Target, a DUF3261 domain-containing protein from Gammaproteobacteria: MIGVVLLLSACASQAPLPAGNPTLPLPLQLHIERDQAGQRQDWLLVIQREGSGIRWSMMDPLGIPQARQQLIDGHWQADGLLPPNPEARELFAALLFALTPANELLRNYPDAQQQVGQRSLPARWDIRYAQPLSFQMNLPQGPHYRVSALDESTP

Starting design, a 94-residue minibinder: GEEDRARIREFREKADEYREKVRRLAETPPGAISEEERRFRILALLVDIYFLRYAVEQFKKRVEDEELKREAERLIRELNEAEEELKRMKRALQ

In silico complex, binder last:
């Protein structure tokens, strides 16, 4: 039993979920710069309340859909319009962590560590803030992301 | 087949929903919502339209039934019209 539990914990690669429902500053329009192995990509992410859930829609600068998911009661669901996107699943989970208010963080992510301008989920995500909606995210062995709020004049 | 017909009905339902939301936004008087809220609602609907149109275009490419292809083409045209109305609303805010 103990060995099986430890192996399951060590092998759990699915993105961490919040224990409750974090309060998000919706609606949001975010620009995401992705850097991996010297390659740079830009995405637009729109996050909006929809019924009892929150819709997350990501596209590239040409308007080509990249990923779309709903967050309902702390759980991710596909909406059936696009195939699964494993990177986006991790990215959206990390963003949910990064966007969770500081006073709600430990209730939703008990293993989280935070300091002024920084928070982390050990062995998973490291977030560094310039402003509440302007931050960088490092994923171990994954891409580096720069995230910032878009204003209305940006497409 | 029957799965394809169910799929196109789902697309029609979503398209009708988005078009109704566009109409309601166009009918929302100045001052009923902030200019920032209006800009965001326009963006959100444009994104909804982009995703649905993409799915309908992929569906049209793979189906062989000519009637379903024609219905997909009608949906795409309706979505293009809704997009153009949203873009007009966006320009009117500038």
């Amino acid at each position: 039993m103990i060995g099986v539990v430890l192996l399951l914990s060590a092998c759990a690669s699915q993105a961490p979920l919040p224990a409750g429902n974090p309060t998000l500053p919706l609606p949001l329009q975010l620009h995401i710069e992705r850097d991996q192995a010297g390659q740079r990509q830009d995405w637009l992410l729109v996050i909006q309340r929809e019924g009892s859930g929150i819709r997350w829609s990501m596209m590239d600068p040409l308007g080509i859909p990249q990923a779309r998911q709903q967050l309902i009661d702390g759980h991710w669901q596909a909406d059936g319009l696009l195939p699964p996107n494993p990177e986006a699943r991790e990215l959206f989970a990390a963003l949910l962590f990064a966007l969770t208010p500081a006073n709600e963080l430990l209730r939703n992510y008990p293993d989280a560590q935070q300091q002024v301008g920084q928070r982390s989920l050990p062995a998973r995500w490291d977030i560094r803030y310039a402003q509440p909606l302007s931050f960088q995210m490092n994923l171990p062995q994954g891409p580096h992301y720069r995230v910032s709020a878009l204003d209305e004049s940006t497409p | 087949g029957e799965e394809d017909r169910a799929r196109i009905r789902e697309f029609r339902e979503k398209a009708d929903e988005y078009r109704e939301k566009v109409r309601r936004l166009a009918e929302t008087p100045p001052g009923a919502i902030s200019e920032e809220e209006r800009r965001f609602r326009i963006l959100a609907l444009l994104v909804d339209i982009y995703f649905l149109r993409y799915a309908v275009e992929q569906f049209k490419k793979r189906v062989e039934d000519e009637e379903l292809k024609r219905e997909a083409e009608r949906l795409i045209r309706e979505l293009n019209e809704a997009e153009e109305e949203l873009k007009r609303m966006k320009r009117a805010l500038q």

The site spans target strands carrying V46, Q48, M59 and R68, and loops carrying P27, P65, L81 and L82. The binder's helix 2 lies across this surface, while helix 1 reaches target G80 and L81. All structures and binding outcomes here are computed, not measured. Below, residues belong to the binder unless marked as the target's.

## F40D and A44V

Problem: In helix 2, F40 rests on target P27, L28, V46 and Q48, while A44 grazes target Q48. True or false: F40D with A44V weakens predicted binding.

Solution: False, it strengthens it, and this variant becomes the running best. D40 retains only target P27, but V44 packs against target Q48, which gains a hydrogen bond from D48. L43 reaches target P27, and V47 shifts from target M59 to V46. The pair may seat the helix better.

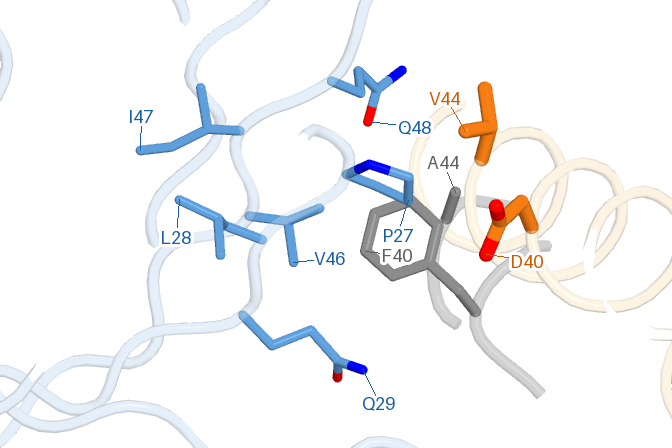
F40D and A44V near target P27, V46 and Q48, with old side chains gray, new ones orange and target residues blue. These views use one predicted model apiece and draw its polar contacts as dashes; some don't hold up in repeat predictions, and the text doesn't count them.

## R7Y and K14V

Problem: In helix 1, R7 hydrogen-bonds to the target G80 backbone and K14 leans on target L81. Would skipping R7Y with K14V mean missing a better binder?

Solution: No, predicted binding declines sharply. Neither replacement holds a steady contact, and K90 loses a hydrogen bond to the target P155 backbone. Valine may be too short to replace lysine's hydrocarbon stem.

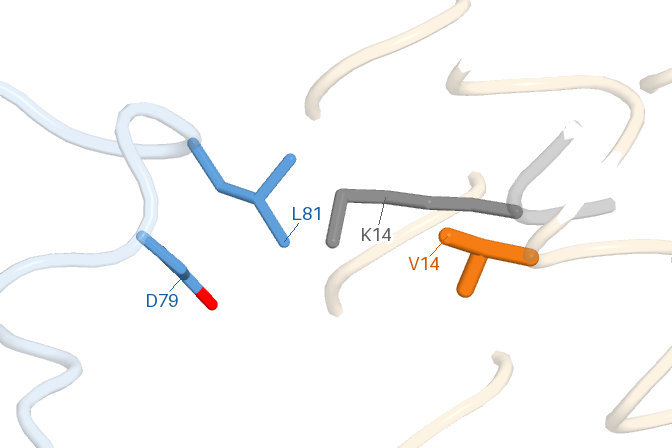
K14V beside target D79 and L81.

## V44Q and V47Q

Problem: V44 and V47 in helix 2 meet target Q48 and V46, respectively. Is the V44Q, V47Q variant predicted to bind worse than the running best?

Solution: Yes, far worse. The binder has no reliable placement, so its new contacts are unknown. Long, polar glutamines probably fit this strand less well than compact valines.

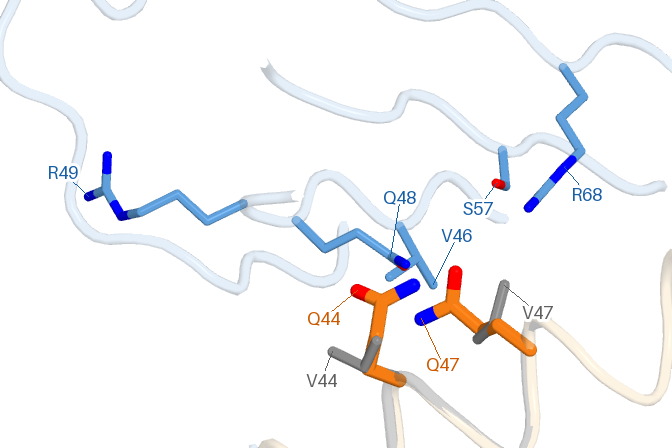
V44Q and V47Q laid onto the earlier pose, near target V46 and Q48.

## F11Y and E73Q

Problem: F11 in helix 1 touches target L81, while E73 in helix 3 has no steady target partner. Could F11Y with E73Q weaken the interaction?

Solution: Unlikely; predicted binding strengthens, and both mutations carry forward. Y11 keeps an aromatic ring against target L81, and Q73 makes no lasting contact. R7 and K90 lose their hydrogen bonds to the target backbone, so those seem dispensable. The contacts do not explain the gain.

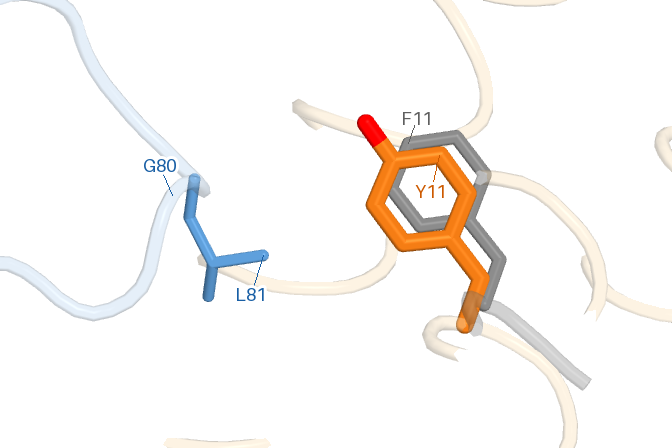
F11Y beside target G80 and L81.

## Y18N and D48L

Problem: Y18 in helix 1 grazes target R68. D48 in helix 2 forms a salt bridge with that arginine and a hydrogen bond with target Q48, close to the like-charged target E50. True or false: Y18N with D48L weakens predicted binding.

Solution: True, and greatly. The binder adopts a different pose, with N18 making no steady contact and L48 only brushing target L44 and M59. Leucine can form neither of the polar links that probably orient the helix.

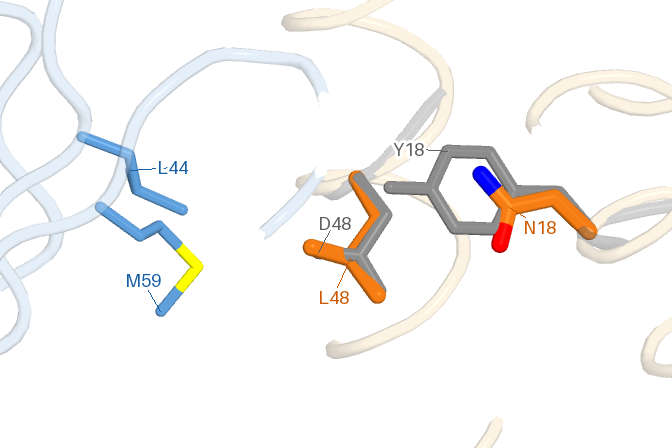
D48L and Y18N with target L44 and M59, the old binder laid onto the new pose.

## L43H and V44Y

Problem: In helix 2, L43 lies against target P27 and Q29, and V44 against target Q48. Would dropping L43H with V44Y cost us a better binder?

Solution: No, modelled binding falls steeply, and no dependable pose emerges. Histidine's polarity or tyrosine's bulk may disrupt a close fit.

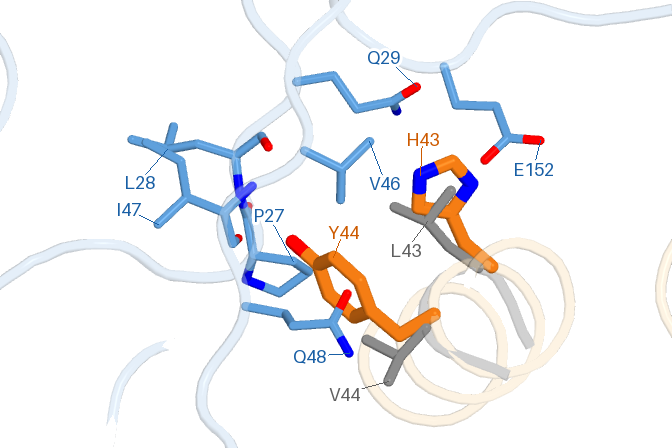
L43H and V44Y laid onto the earlier pose, near target P27, Q29 and Q48.

## D40F and V44A

Problem: D40 touches target P27, and V44 target Q48. D40F and V44A restore the starting residues at these helix 2 positions. Is this variant worse than the running best?

Solution: Yes, it is predicted to bind much worse. F40 regains target V46 and Q48, and several neighbors add packing. However, A44 scarcely reaches target Q48, D48 loses its hydrogen bond there, L43 leaves target P27, and Y50 loses its bond to the target G63 backbone. The extra hydrophobic contact apparently cannot repay these losses.

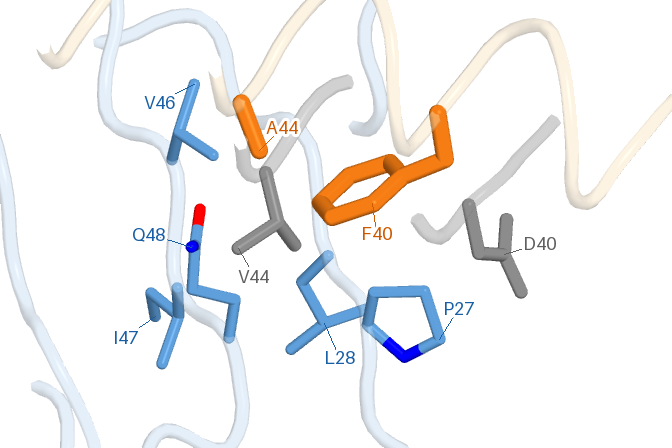
D40F and V44A near target P27, V46 and Q48.

## V44A and Y50R

Problem: In helix 2, V44 meets target Q48, while Y50 covers target M59, G63 and P65 and hydrogen-bonds to that glycine's backbone. Could V44A with Y50R weaken the interaction?

Solution: Yes, a large loss is predicted. A44 and R50 only skim target Q48 and P65, respectively, and Y11 leaves target L81. The bond from D48 to target Q48 again disappears with alanine at 44, suggesting that valine supports it, though Y50R may share the blame.

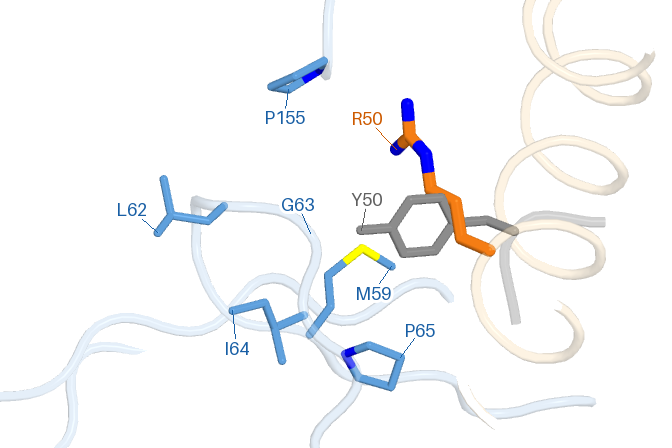
Y50R near target M59, G63 and P65.

## L43N, V47Q and Y54I

Problem: Along helix 2, L43 contacts target P27 and Q29, V47 target V46, and Y54 target P65 and L82. True or false: combining L43N, V47Q and Y54I weakens predicted binding.

Solution: True, by a wide margin, and the pose becomes uncertain. Introducing polar amides while removing a ring probably erodes the helix's hydrophobic face.

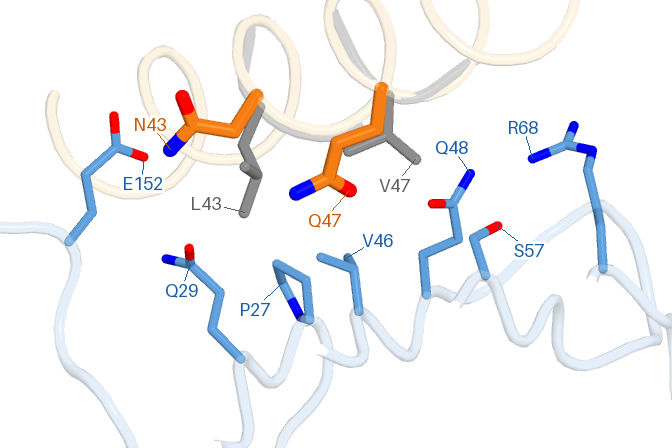
L43N and V47Q laid onto the earlier pose, near target P27, Q29 and V46.

## D40E and F51K

Problem: D40 touches target P27. Farther along helix 2, F51 nestles among target S57, M58, M59, P65, R68 and L82. Would leaving out D40E with F51K mean overlooking a better binder?

Solution: No, computed binding is far weaker, with no trustworthy pose. Lysine would replace a well-surrounded ring with a positive charge beside target R68. That seems costlier than lengthening an acid, although the two effects are not separated.

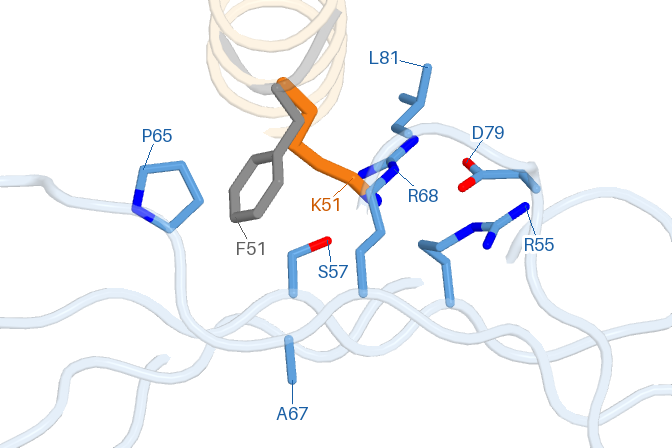
F51K laid onto the earlier pose, near target S57, P65 and R68.

## D48Q and F51Q

Problem: In helix 2, D48 links to target Q48 and R68, and F51 fills the patch around target M59 and P65. Is the D48Q, F51Q variant a poorer binder than the running best?

Solution: Yes, far poorer in the prediction, which cannot place it reliably. Neutral glutamine cannot keep the salt bridge and likely substitutes badly for a broad aromatic surface.

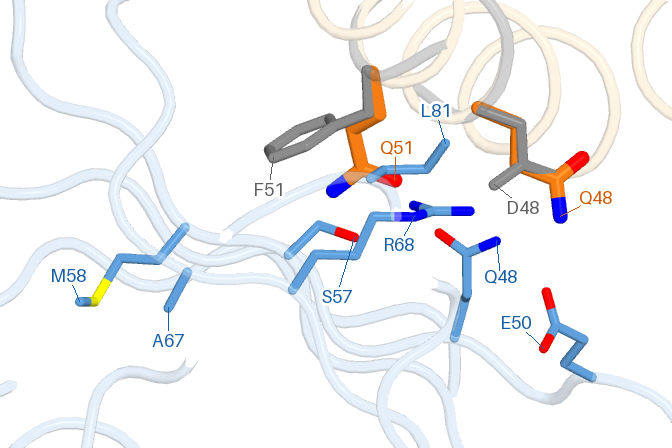
D48Q and F51Q laid onto the earlier pose, near target Q48, S57 and R68.

## Y11F and Y54F

Problem: Y11 in helix 1 rests on target L81, and Y54 in helix 2 on target P65 and L82. Could Y11F with Y54F weaken the interaction?

Solution: Yes, it is expected to weaken greatly. F11 now just grazes target L81, while F54 keeps the same partners. Only hydroxyl groups are removed, suggesting that at least one matters, but the contacts hardly explain so large a drop.

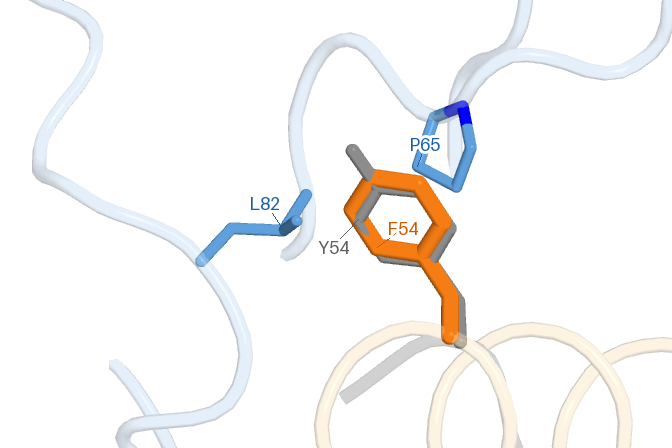
Y54F beside target P65 and L82.

## Y50M and F51D

Problem: In helix 2, Y50 meets target M59, G63 and P65, and F51 spans target S57 to M59, P65, R68 and L82. True or false: Y50M with F51D weakens predicted binding.

Solution: True, severely. M50 loses target P65 and the hydrogen bond to target G63. D51 retains only target R68, now through a salt bridge, and D48 loses its bond to target Q48. The new charge pair apparently cannot replace broad aromatic packing.

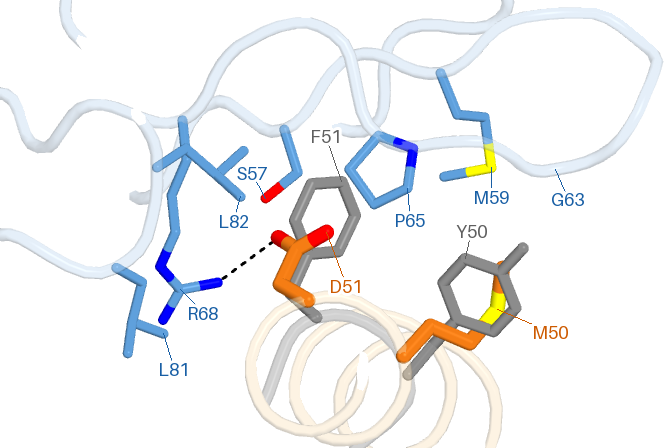
Y50M and F51D near target M59, G63, P65 and R68.

## V44E and V47L

Problem: The helix 2 valines V44 and V47 sit against target Q48 and V46. Would passing over V44E with V47L forfeit a better binder?

Solution: No, predicted binding drops heavily. E44 lies against target E50, where like charges probably repel. L47 keeps target V46 and Y54 gains target I64, but L43 loses its packing and D48 its hydrogen bond, hinting that the helix is nudged aside.

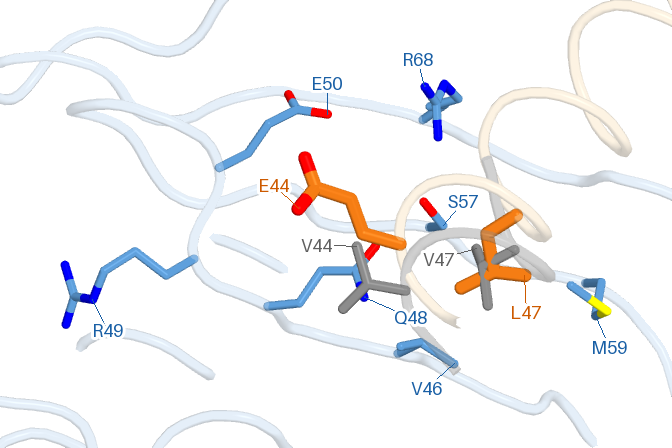
V44E and V47L near target V46, Q48 and E50.

## D40T and L52R

Problem: In helix 2, D40 contacts target P27, and L52 brushes target L81. Does the D40T, L52R variant bind worse than the running best?

Solution: Yes, modelled binding is much worse, and the pose is unresolved. Both mutations make the binder more positive, and arginine may suit the leucine-bearing target loop poorly, but there are no dependable contacts to confirm a cause.

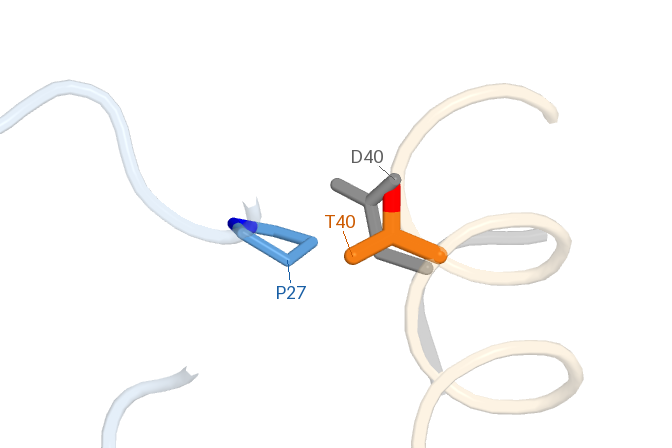
D40T laid onto the earlier pose, beside target P27.

## Y11F and F51I

Problem: Y11 in helix 1 meets target L81, while F51 in helix 2 reaches target S57 to M59, P65, R68 and L82. Could Y11F with F51I loosen the interaction?

Solution: Yes, the predicted loss is large. F11 keeps target L81 and R7 regains its bond to target G80, but I51 holds only target P65 and R68. Hydrophobicity alone seems insufficient at 51, though Y11F may contribute.

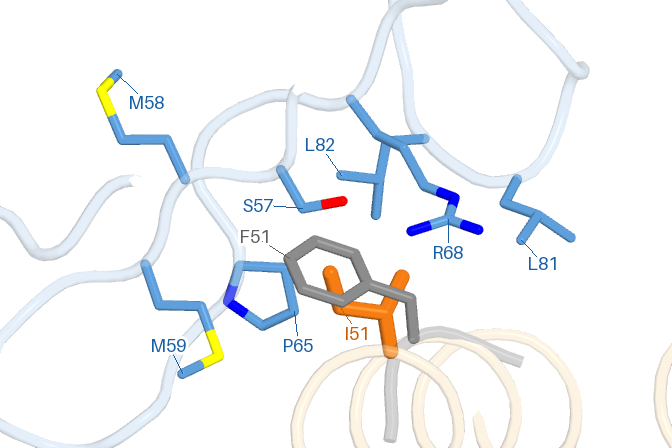
F51I among target S57, M58, M59, P65, R68 and L82.

## E17K, Y50K and R62E

Problem: E17 in helix 1 and R62 in helix 2 lack steady target partners. Y50 lies on target M59, G63 and P65, hydrogen-bonding to the glycine's backbone. True or false: E17K, Y50K and R62E together weaken predicted binding.

Solution: False, they strengthen it, and all three join the running best. K50 touches only target M59, perhaps through its hydrocarbon stem, while K17 and E62 make no lasting target contact. The contacts do not explain the improvement. Redistributed charge may help, but no single mutation can take credit.

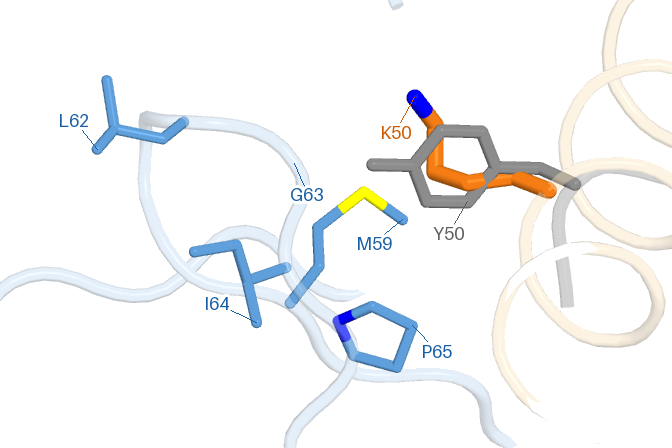
Y50K near target M59, G63 and P65.

## Y18W and A55L

Problem: Y18 in helix 1 lightly touches target R68, and A55 in helix 2 sits against target L81. Would omitting Y18W with A55L mean missing a better binder?

Solution: No, expected binding is far weaker, and no convincing pose remains. Both side chains grow, so they may crowd the target or the binder's own helices.

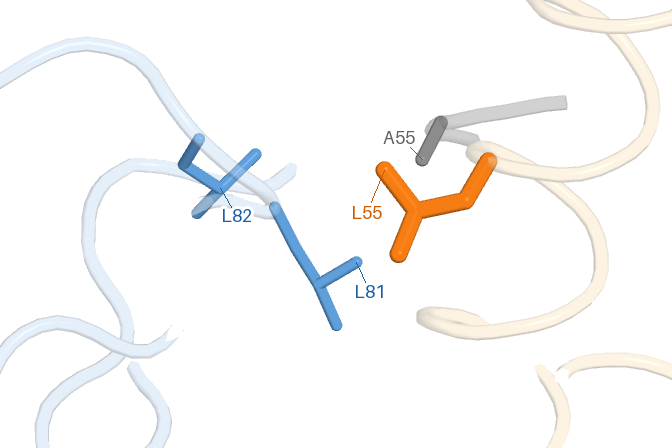
A55L beside target L81 and L82.

## What this target wants

The overall best carries F11Y, E17K, F40D, A44V, Y50K, R62E and E73Q. It has a confidently modelled interface and is predicted to bind far better than the start.

Final sequence: GEEDRARIREYREKADKYREKVRRLAETPPGAISEEERRDRILVLLVDIKFLRYAVEQFKKEVEDEELKREAQRLIRELNEAEEELKRMKRALQ

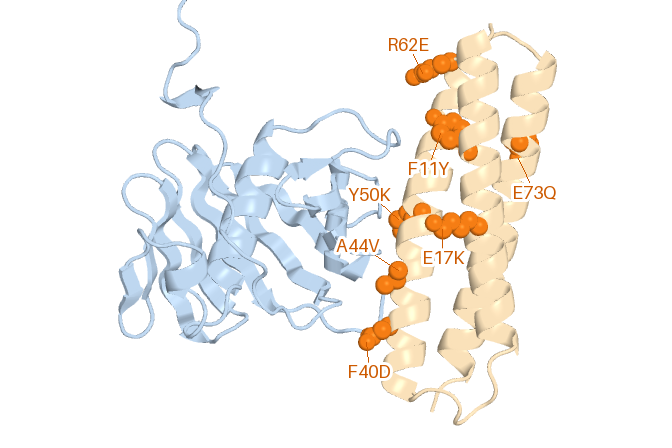
The whole final complex, with the target pale blue, the binder pale orange and side chains that differ from the start as orange spheres.

The predictions favor an interface carried by helix 2. At its center are an aromatic F51, spanning the patch around target M59 and P65, and an acidic D48, linked to target Q48 and R68. Nonpolar L43 meets target P27 and Q29, and compact V44 and V47 fit the adjacent strand, with D40 and V44 favored as a pair. Position 50 accepts lysine against target M59, at least alongside K17 and E62. At the loops, the favored arrangement puts Y54 on target P65, and Y11, a long K14 and a small A55 around target L81.

Because mutations always come in groups, preferences at single positions remain inferences. With that limit, the predictions argue against polar replacements at 43 and 47, shrinking, enlarging or charging V44, neutralizing D48, removing the ring at 51, stripping the hydroxyls from both Y11 and Y54, and adding bulk at 18 and 55 together.